The binder covers a patch of an SCP2 domain-containing protein where a helix lies beside a stretch of β-strand, presenting a mixture of charged and aliphatic side chains.

Target sequence: MAIDLKKFIEFVREDFEFKRETRYLNGILKCDFPTRSVALHFEDGTLLKVEEAEYDDDKCTIVIRGTGSQWEALLQHKPLPFYQCLQSSNIKHGLYLSSNNETFAYLPALNRMTTLMRNARSEGAAA

The binder is a nanobody (VHH) that starts as: QVQLQESGGGLVQAGGSLRLSCAASGQTLSDYDIGWFRQAPGKEREFVALIGWGSGKTYYADSVQGRFTISRDNAETTVYLQMNSLKPEDTAVYYCAATDRLPYDKPRYYDYWGQGTQVTVSS

Here is the predicted structure of the unmutated complex.
Amino acid sequence: MAIDLKKFIEFVREDFEFKRETRYLNGILKCDFPTRSVALHFEDGTLLKVEEAEYDDDKCTIVIRGTGSQWEALLQHKPLPFYQCLQSSNIKHGLYLSSNNETFAYLPALNRMTTLMRNARSEGAAA
Amino acid sequence: QVQLQESGGGLVQAGGSLRLSCAASGQTLSDYDIGWFRQAPGKEREFVALIGWGSGKTYYADSVQGRFTISRDNAETTVYLQMNSLKPEDTAVYYCAATDRLPYDKPRYYDYWGQGTQVTVSS
């Protein structure tokens, strides 16, 4: 299931909660889907750019990687059991989260991001 | 590689209207959003309005919300700023600018700038 990247960009541009929760993040936040990656570029807590691009994991501050089934279960309107947040998705279903201080420090931001992605699903974007 | 040229500035009485134009040319404009800034004498450039390419989503500074309207003519690659109910405080040089970044409220986020056009609002 695809994310409407233009809608997602619009949502993160307007979302004060996401801006607040990322206010010290620096570097690349990468979301790996099976056929593409979405990279969010932060500089001193400012989200500068969101793009479809491939970056090596060692160039990224935070990496989230899942199978198509894992992303679908996480991003559907009512997430499946233990897919309500990234923490349980990782622990119970093996969705990959980079194991570093930044990932854990920014979990609230990452979970907010998945909400914005859920709202930007192209299934409702017929337009 | 984006080139911007403003036009439409001039002298207008308070309460009047003026329409600025920004002709954009160069590389793929679909990768860029176009916005307007203004600079009064002795002040820093301040954000006025932005229009997103493709989506058409618009954003405004609080000081102009409800009075100014930003719009775009994709066929001519021109962005407009319709300024209504003008006040002496709107007197400034107006610049159009282009960005491929998400933040839009500070000049540092814009890589391409026009030459500016003077708008003067008399009492």
């Amino acid at each position: 299931m695809a994310i409407d990247l233009k809608k997602f960009i619009e949502f993160v541009r307007e979302d004060f909660e996401f801006k607040r929760e990322t206010r010290y993040l620096n570097g690349i936040l990468k979301c790996d889907f099976p056929t593409r990656s979405v990279a969010l570029h932060f500089e001193d807590g400012t989200l500068l750019k969101v793009e479809e691009a491939e970056y090596d994991d060692d160039k990224c501050t935070i990496v989230i990687r899942g199978t198509g089934s894992q992303w679908e279960a996480l991003l559907q309107h009512k997430p499946l059991p233990f897919y309500q947040c990234l923490q349980s998705s990782n622990i119970k279903h093996g969705l990959y989260l980079s194991s570093n201080n930044e990932t854990f420090a920014y979990l609230p931001a990452l979970n907010r991001m998945t909400t914005l992605m859920r709202n930007a699903r192209s299934e409702g974007a017929a337009a | 590689q984006v080139q911007l040229q403003e036009s439409g500035g001039g002298l207008v009485q308070a309460g009047g209207s003026l329409r600025l134009s920004c002709a954009a040319s160069g590389q793929t404009l679909s990768d860029y959003d176009i916005g307007w800034f203004r600079q009064a004498p002795g002040k820093e450039r301040e954000f006025v309005a932005l229009i997103g390419w493709g989506s058409g989503k618009t954003y405004y500074a609080d000081s102009v919300q409800g009075r100014f309207t930003i719009s775009r003519d994709n066929a001519e690659t021109t962005v407009y700023l319709q300024m209504n109910s003008l006040k002496p405080e709107d007197t400034a040089v107006y610049y159009c600018a282009a960005t491929d970044r998400l933040p839009y409220d500070k000049p540092r986020y814009y890589d391409y700038w026009g030459q500016g056009t003077q708008v003067t609002v008399s009492s």

Every structure here is a computational prediction, and every effect is calculated from the modelled interface rather than measured. Numbering runs sequentially along each chain and follows no antibody scheme. Each design is made from, and compared with, the best one so far, called the template. The first template is the starting nanobody, which has no reliable placement on the target.

Y59->F, in the binder's CDR2, is predicted to be deleterious. The mutation keeps the aromatic ring and removes its hydroxyl, but neither version docks convincingly, so no contact can account for the difference.

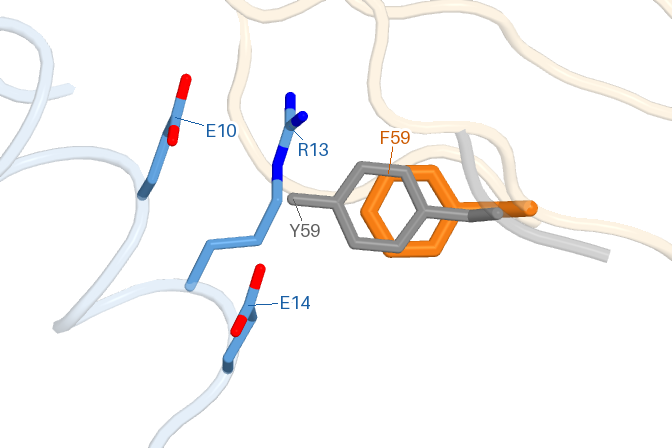
Y59->F near target E10, R13 and E14, with the old side chain in gray, the new one in orange and target residues in blue. In every panel, a dashed line is a polar contact in that particular model; the text counts only contacts that most of the models share.

In CDR3, P103->D is also predicted to be deleterious. A rigid proline gives way to a more flexible, negatively charged residue, and the binding mode remains unresolved.

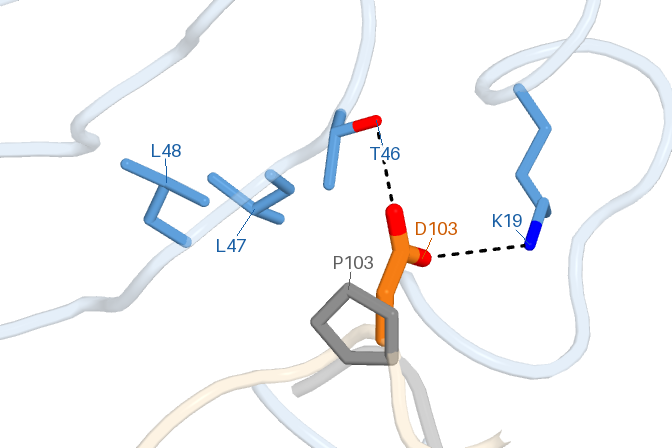
P103->D with target K19, T46, L47 and L48.

For D33->S, in CDR1, the prediction is again deleterious. Serine shortens the side chain and removes a charge, though without a dependable complex the cause is unclear.

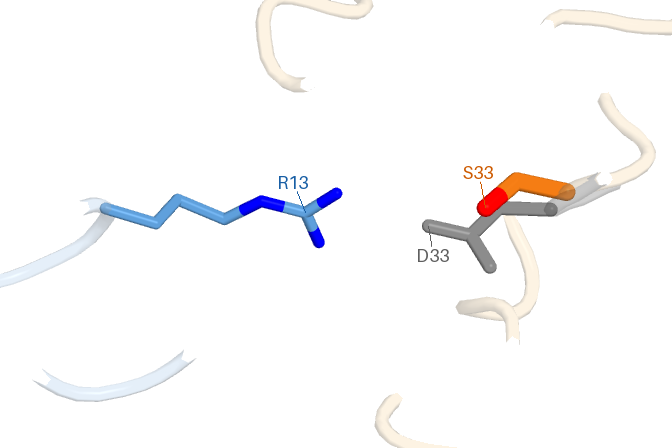
D33->S beside target R13.

The CDR3 mutation Y109->L is predicted to be deleterious. It trades an aromatic ring for a smaller aliphatic group, and there is still no settled interface to interpret.

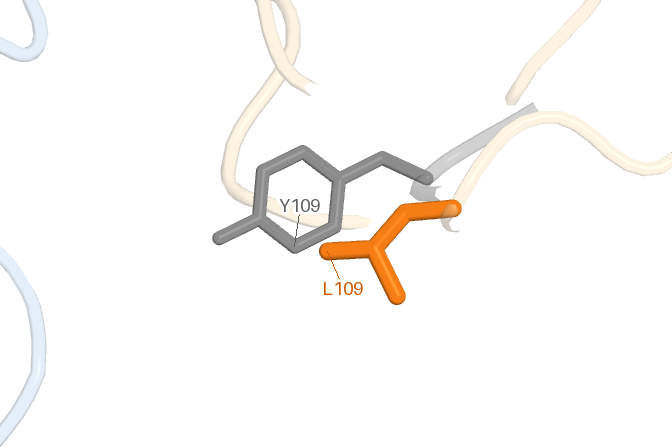
Y109->L, with the old binder laid onto the new pose and no target residue near enough to draw.

P103->N comes out as deleterious in the prediction, with the placement still uncertain. Asparagine is uncharged, so charge alone is unlikely to explain why both it and aspartate fare poorly here. Losing the proline may be the common cause.

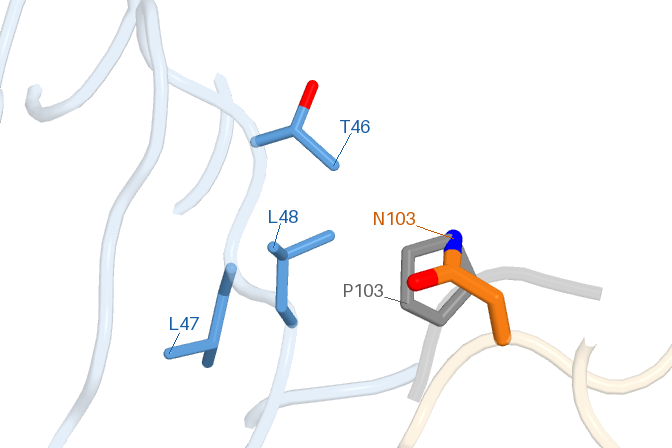
P103->N with target T46, L47 and L48.

One position earlier in CDR3, L102->A is predicted to be deleterious. Alanine removes most of a hydrophobic side chain, but no trustworthy contacts show what that costs. The starting nanobody remains the template.

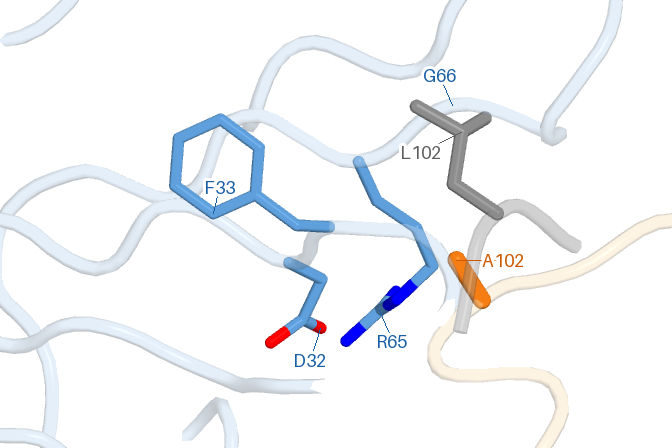
L102->A, with the old binder laid onto the new pose, near target D32, F33, R65 and G66.

R101->Y, also in CDR3, is predicted to be beneficial. The nanobody now takes a defined position, with Y101 resting against target L48 and K49 on the strand while its backbone hydrogen bonds to target R13 on the helix. A neutral ring can lie along a leucine and the aliphatic stem of a lysine, whereas arginine would bring positive charge close to K49, which may explain the gain. This design becomes the template.

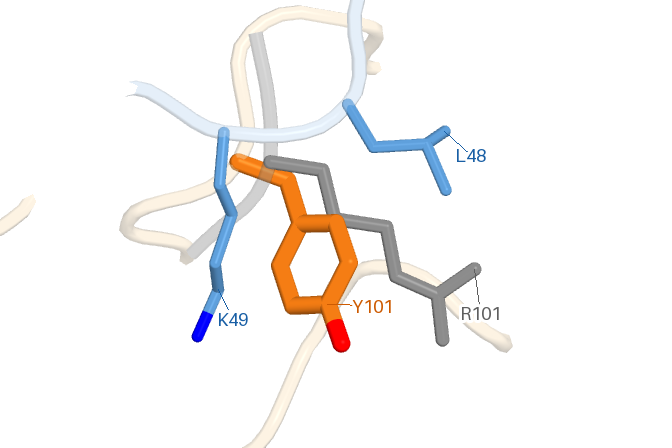
R101->Y with target L48 and K49.

On that background, L102->V is predicted to be strongly beneficial. The leucine contacts target I9, R13, L47, L48, K49 and V50, spanning helix and strand. Valine gives up the packing against R13 and V50 but keeps the rest, along with the hydrogen bonds from its backbone to R13 and to the backbone of L48. CDR2 adjusts too: binder S55 gains a hydrogen bond to target E10 and binder K57 settles against the same glutamate, while binder Y59 loses its hydrogen bond to target E14. The shorter, β-branched side chain probably fits the space better and suits strand-like backbone pairing. The template now carries Y101 and V102.

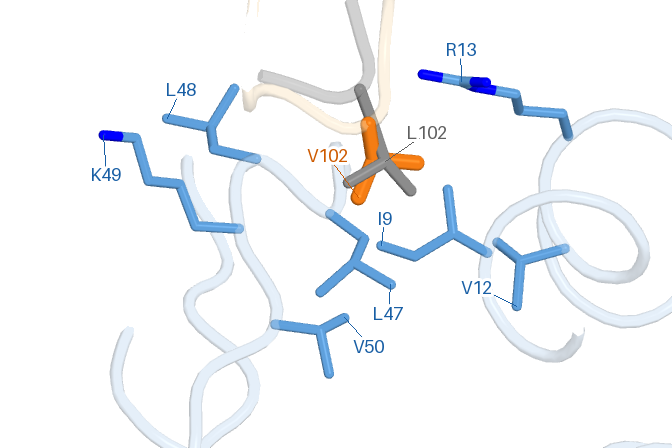
L102->V among target I9, V12, R13 and L47 to V50.

V102->F is predicted to be strongly deleterious. Where valine sits neatly between helix and strand, the phenylalanine design has no credible docked position. The ring is plausibly too bulky to fit while the backbone pairs with target L48.

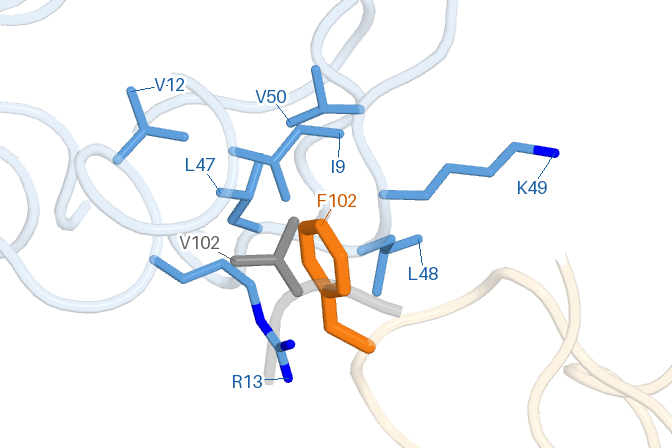
V102->F among target I9, V12, R13 and L47 to V50.

With V102->M, the predicted effect is likewise strongly deleterious. Methionine retains valine's contacts and backbone hydrogen bonds, and also reaches against target V12, R13 and V50. Binder Y59 regains its hydrogen bond to target E14, and binder K57 leaves target E10. The pattern resembles that of leucine, suggesting that a longer side chain seats the nanobody less favorably even though it touches more of the target. Valine stays.

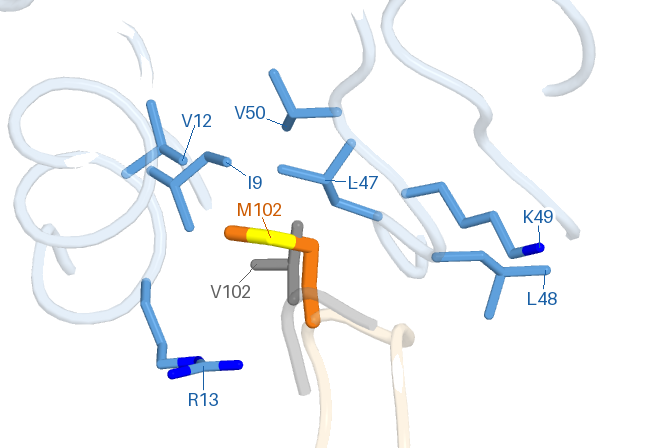
V102->M among target I9, V12, R13 and L47 to V50.

Back in CDR2, Y59->D is predicted to be highly deleterious. The template's tyrosine lies against target R13, and with aspartate the complex is no longer reliably placed. A carboxylate could in principle pair with arginine, but it lacks the ring's broad surface and may be repelled by target E10 and E14.

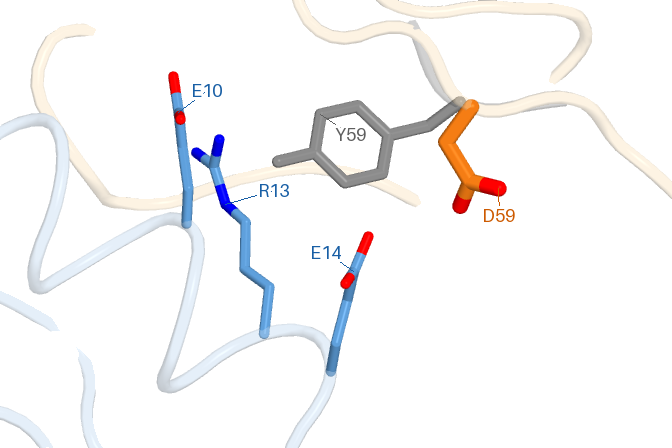
Y59->D, with the variant laid onto the earlier design's pose, near target E10, R13 and E14.

Y104->R, in CDR3, has a strongly deleterious predicted effect. This tyrosine also leans on target R13, and the mutant loses its defined binding mode. Replacing an aromatic neighbor of arginine with another arginine probably exchanges favorable packing for charge repulsion.

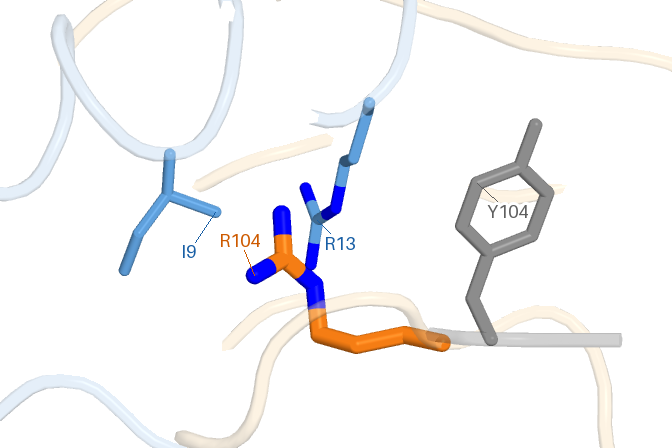
Y104->R, with the variant laid onto the earlier design's pose, near target I9 and R13.

D100->R, a charge reversal in CDR3, is predicted to be neutral. Aspartate forms a salt bridge with target K49, whereas arginine only grazes that lysine. The bridge therefore seems to contribute little on balance, as is common for ion pairs exposed to water. The template keeps D100.

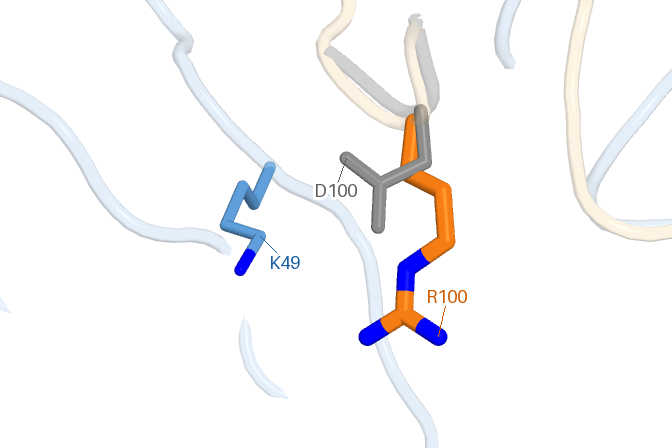
D100->R beside target K49.

P103->G is predicted to be strongly deleterious. Proline sits against target T46 and L48, and the glycine design cannot be placed with confidence. Glycine removes that packing surface and frees the backbone right beside binder V102. Together with the aspartate and asparagine results, this suggests that proline helps hold the loop in shape.

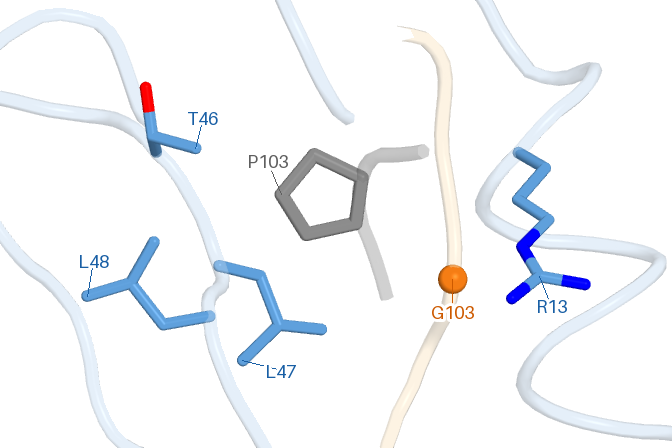
P103->G, with the variant laid onto the earlier design's pose, near target R13, T46, L47 and L48.

The prediction for Y59->N is deleterious. The nanobody stays docked and binder K57 gains a contact with target E14, but asparagine makes no lasting contact to replace the tyrosine's with target R13. The penalty is milder than for aspartate, consistent with one cost for losing the ring and another for adding negative charge. The earlier phenylalanine result hints that the hydroxyl matters too, although it comes from an unresolved complex.

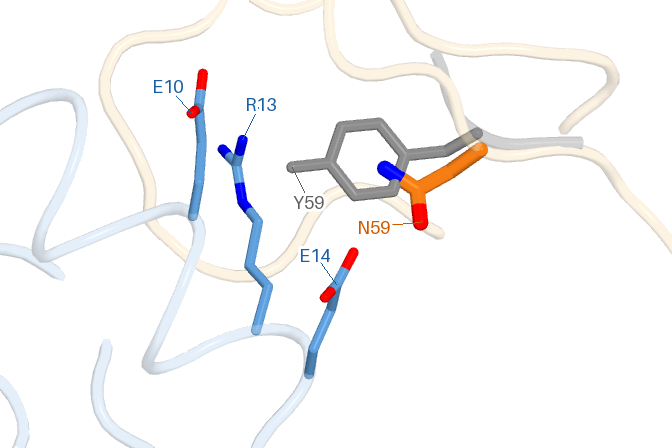
Y59->N near target E10, R13 and E14.

S55->H, in CDR2, is predicted to be beneficial. Serine hydrogen bonds to target E10 on the helix, while histidine bonds instead to target D4, in the loop preceding it. The longer side chain may reach an acidic partner with better geometry, though the switch alone does not establish why it is preferred. The mutation is carried forward.

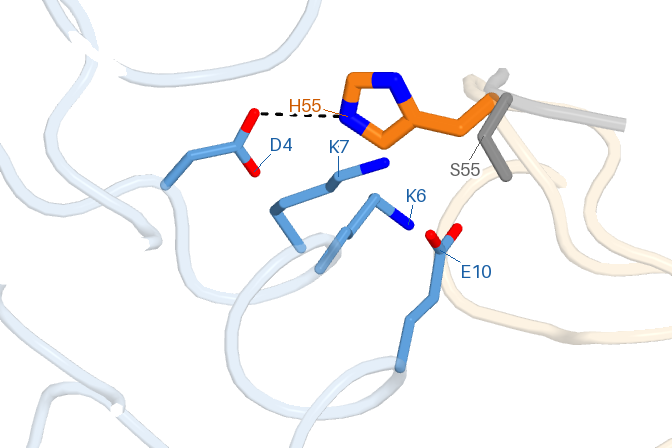
S55->H with target D4, K6, K7 and E10.

The best design overall is S55->H + R101->Y + L102->V. The combination is predicted to be strongly beneficial relative to the start, and its interface is modelled with confidence.

Final sequence: QVQLQESGGGLVQAGGSLRLSCAASGQTLSDYDIGWFRQAPGKEREFVALIGWGHGKTYYADSVQGRFTISRDNAETTVYLQMNSLKPEDTAVYYCAATDYVPYDKPRYYDYWGQGTQVTVSS

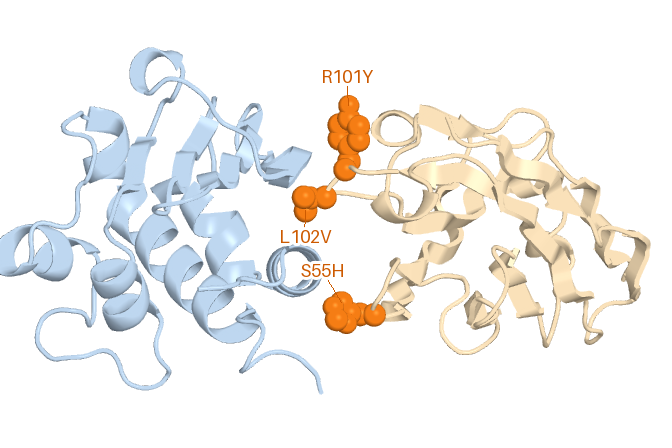
The whole final complex, with the target in pale blue, the binder in pale orange and the side chains of binder H55, Y101 and V102 as orange spheres.

The predictions favor a binder whose CDR3 pairs with the backbone of target L48 and bridges to the helix. At binder position 102 they favor a compact, branched hydrophobic side chain against target I9 and L47 to K49. Valine does best, leucine, methionine and phenylalanine appear too large, and alanine, tried only in the starting nanobody, may be too small. On either side, they prefer tyrosine to arginine at 101, over target L48 and K49, and proline to more flexible residues at 103.

On the helix, the modelled interface centers on target R13. It is flanked by binder Y59 and Y104, forms a salt bridge with binder D33, and hydrogen bonds to the backbone at binder positions 101 and 102. The predictions favor keeping both tyrosines and the aspartate, and avoiding small polar or acidic residues at 59 and positive charge at 104.

Around this core, the favored design meets the target's acidic residues with hydrogen bond donors and cations: binder H55 with target D4, binder K57 with target E10 and E14, and binder R108 with target E43. The backbone of binder S30 also hydrogen bonds to target K6. Of these positions only 55 is tested by mutation, and the neutral result at binder D100 cautions against assuming that every salt bridge matters. Predicted binding appears to depend most on a well-sized residue at 102, a firm loop around it and aromatic cover for target R13.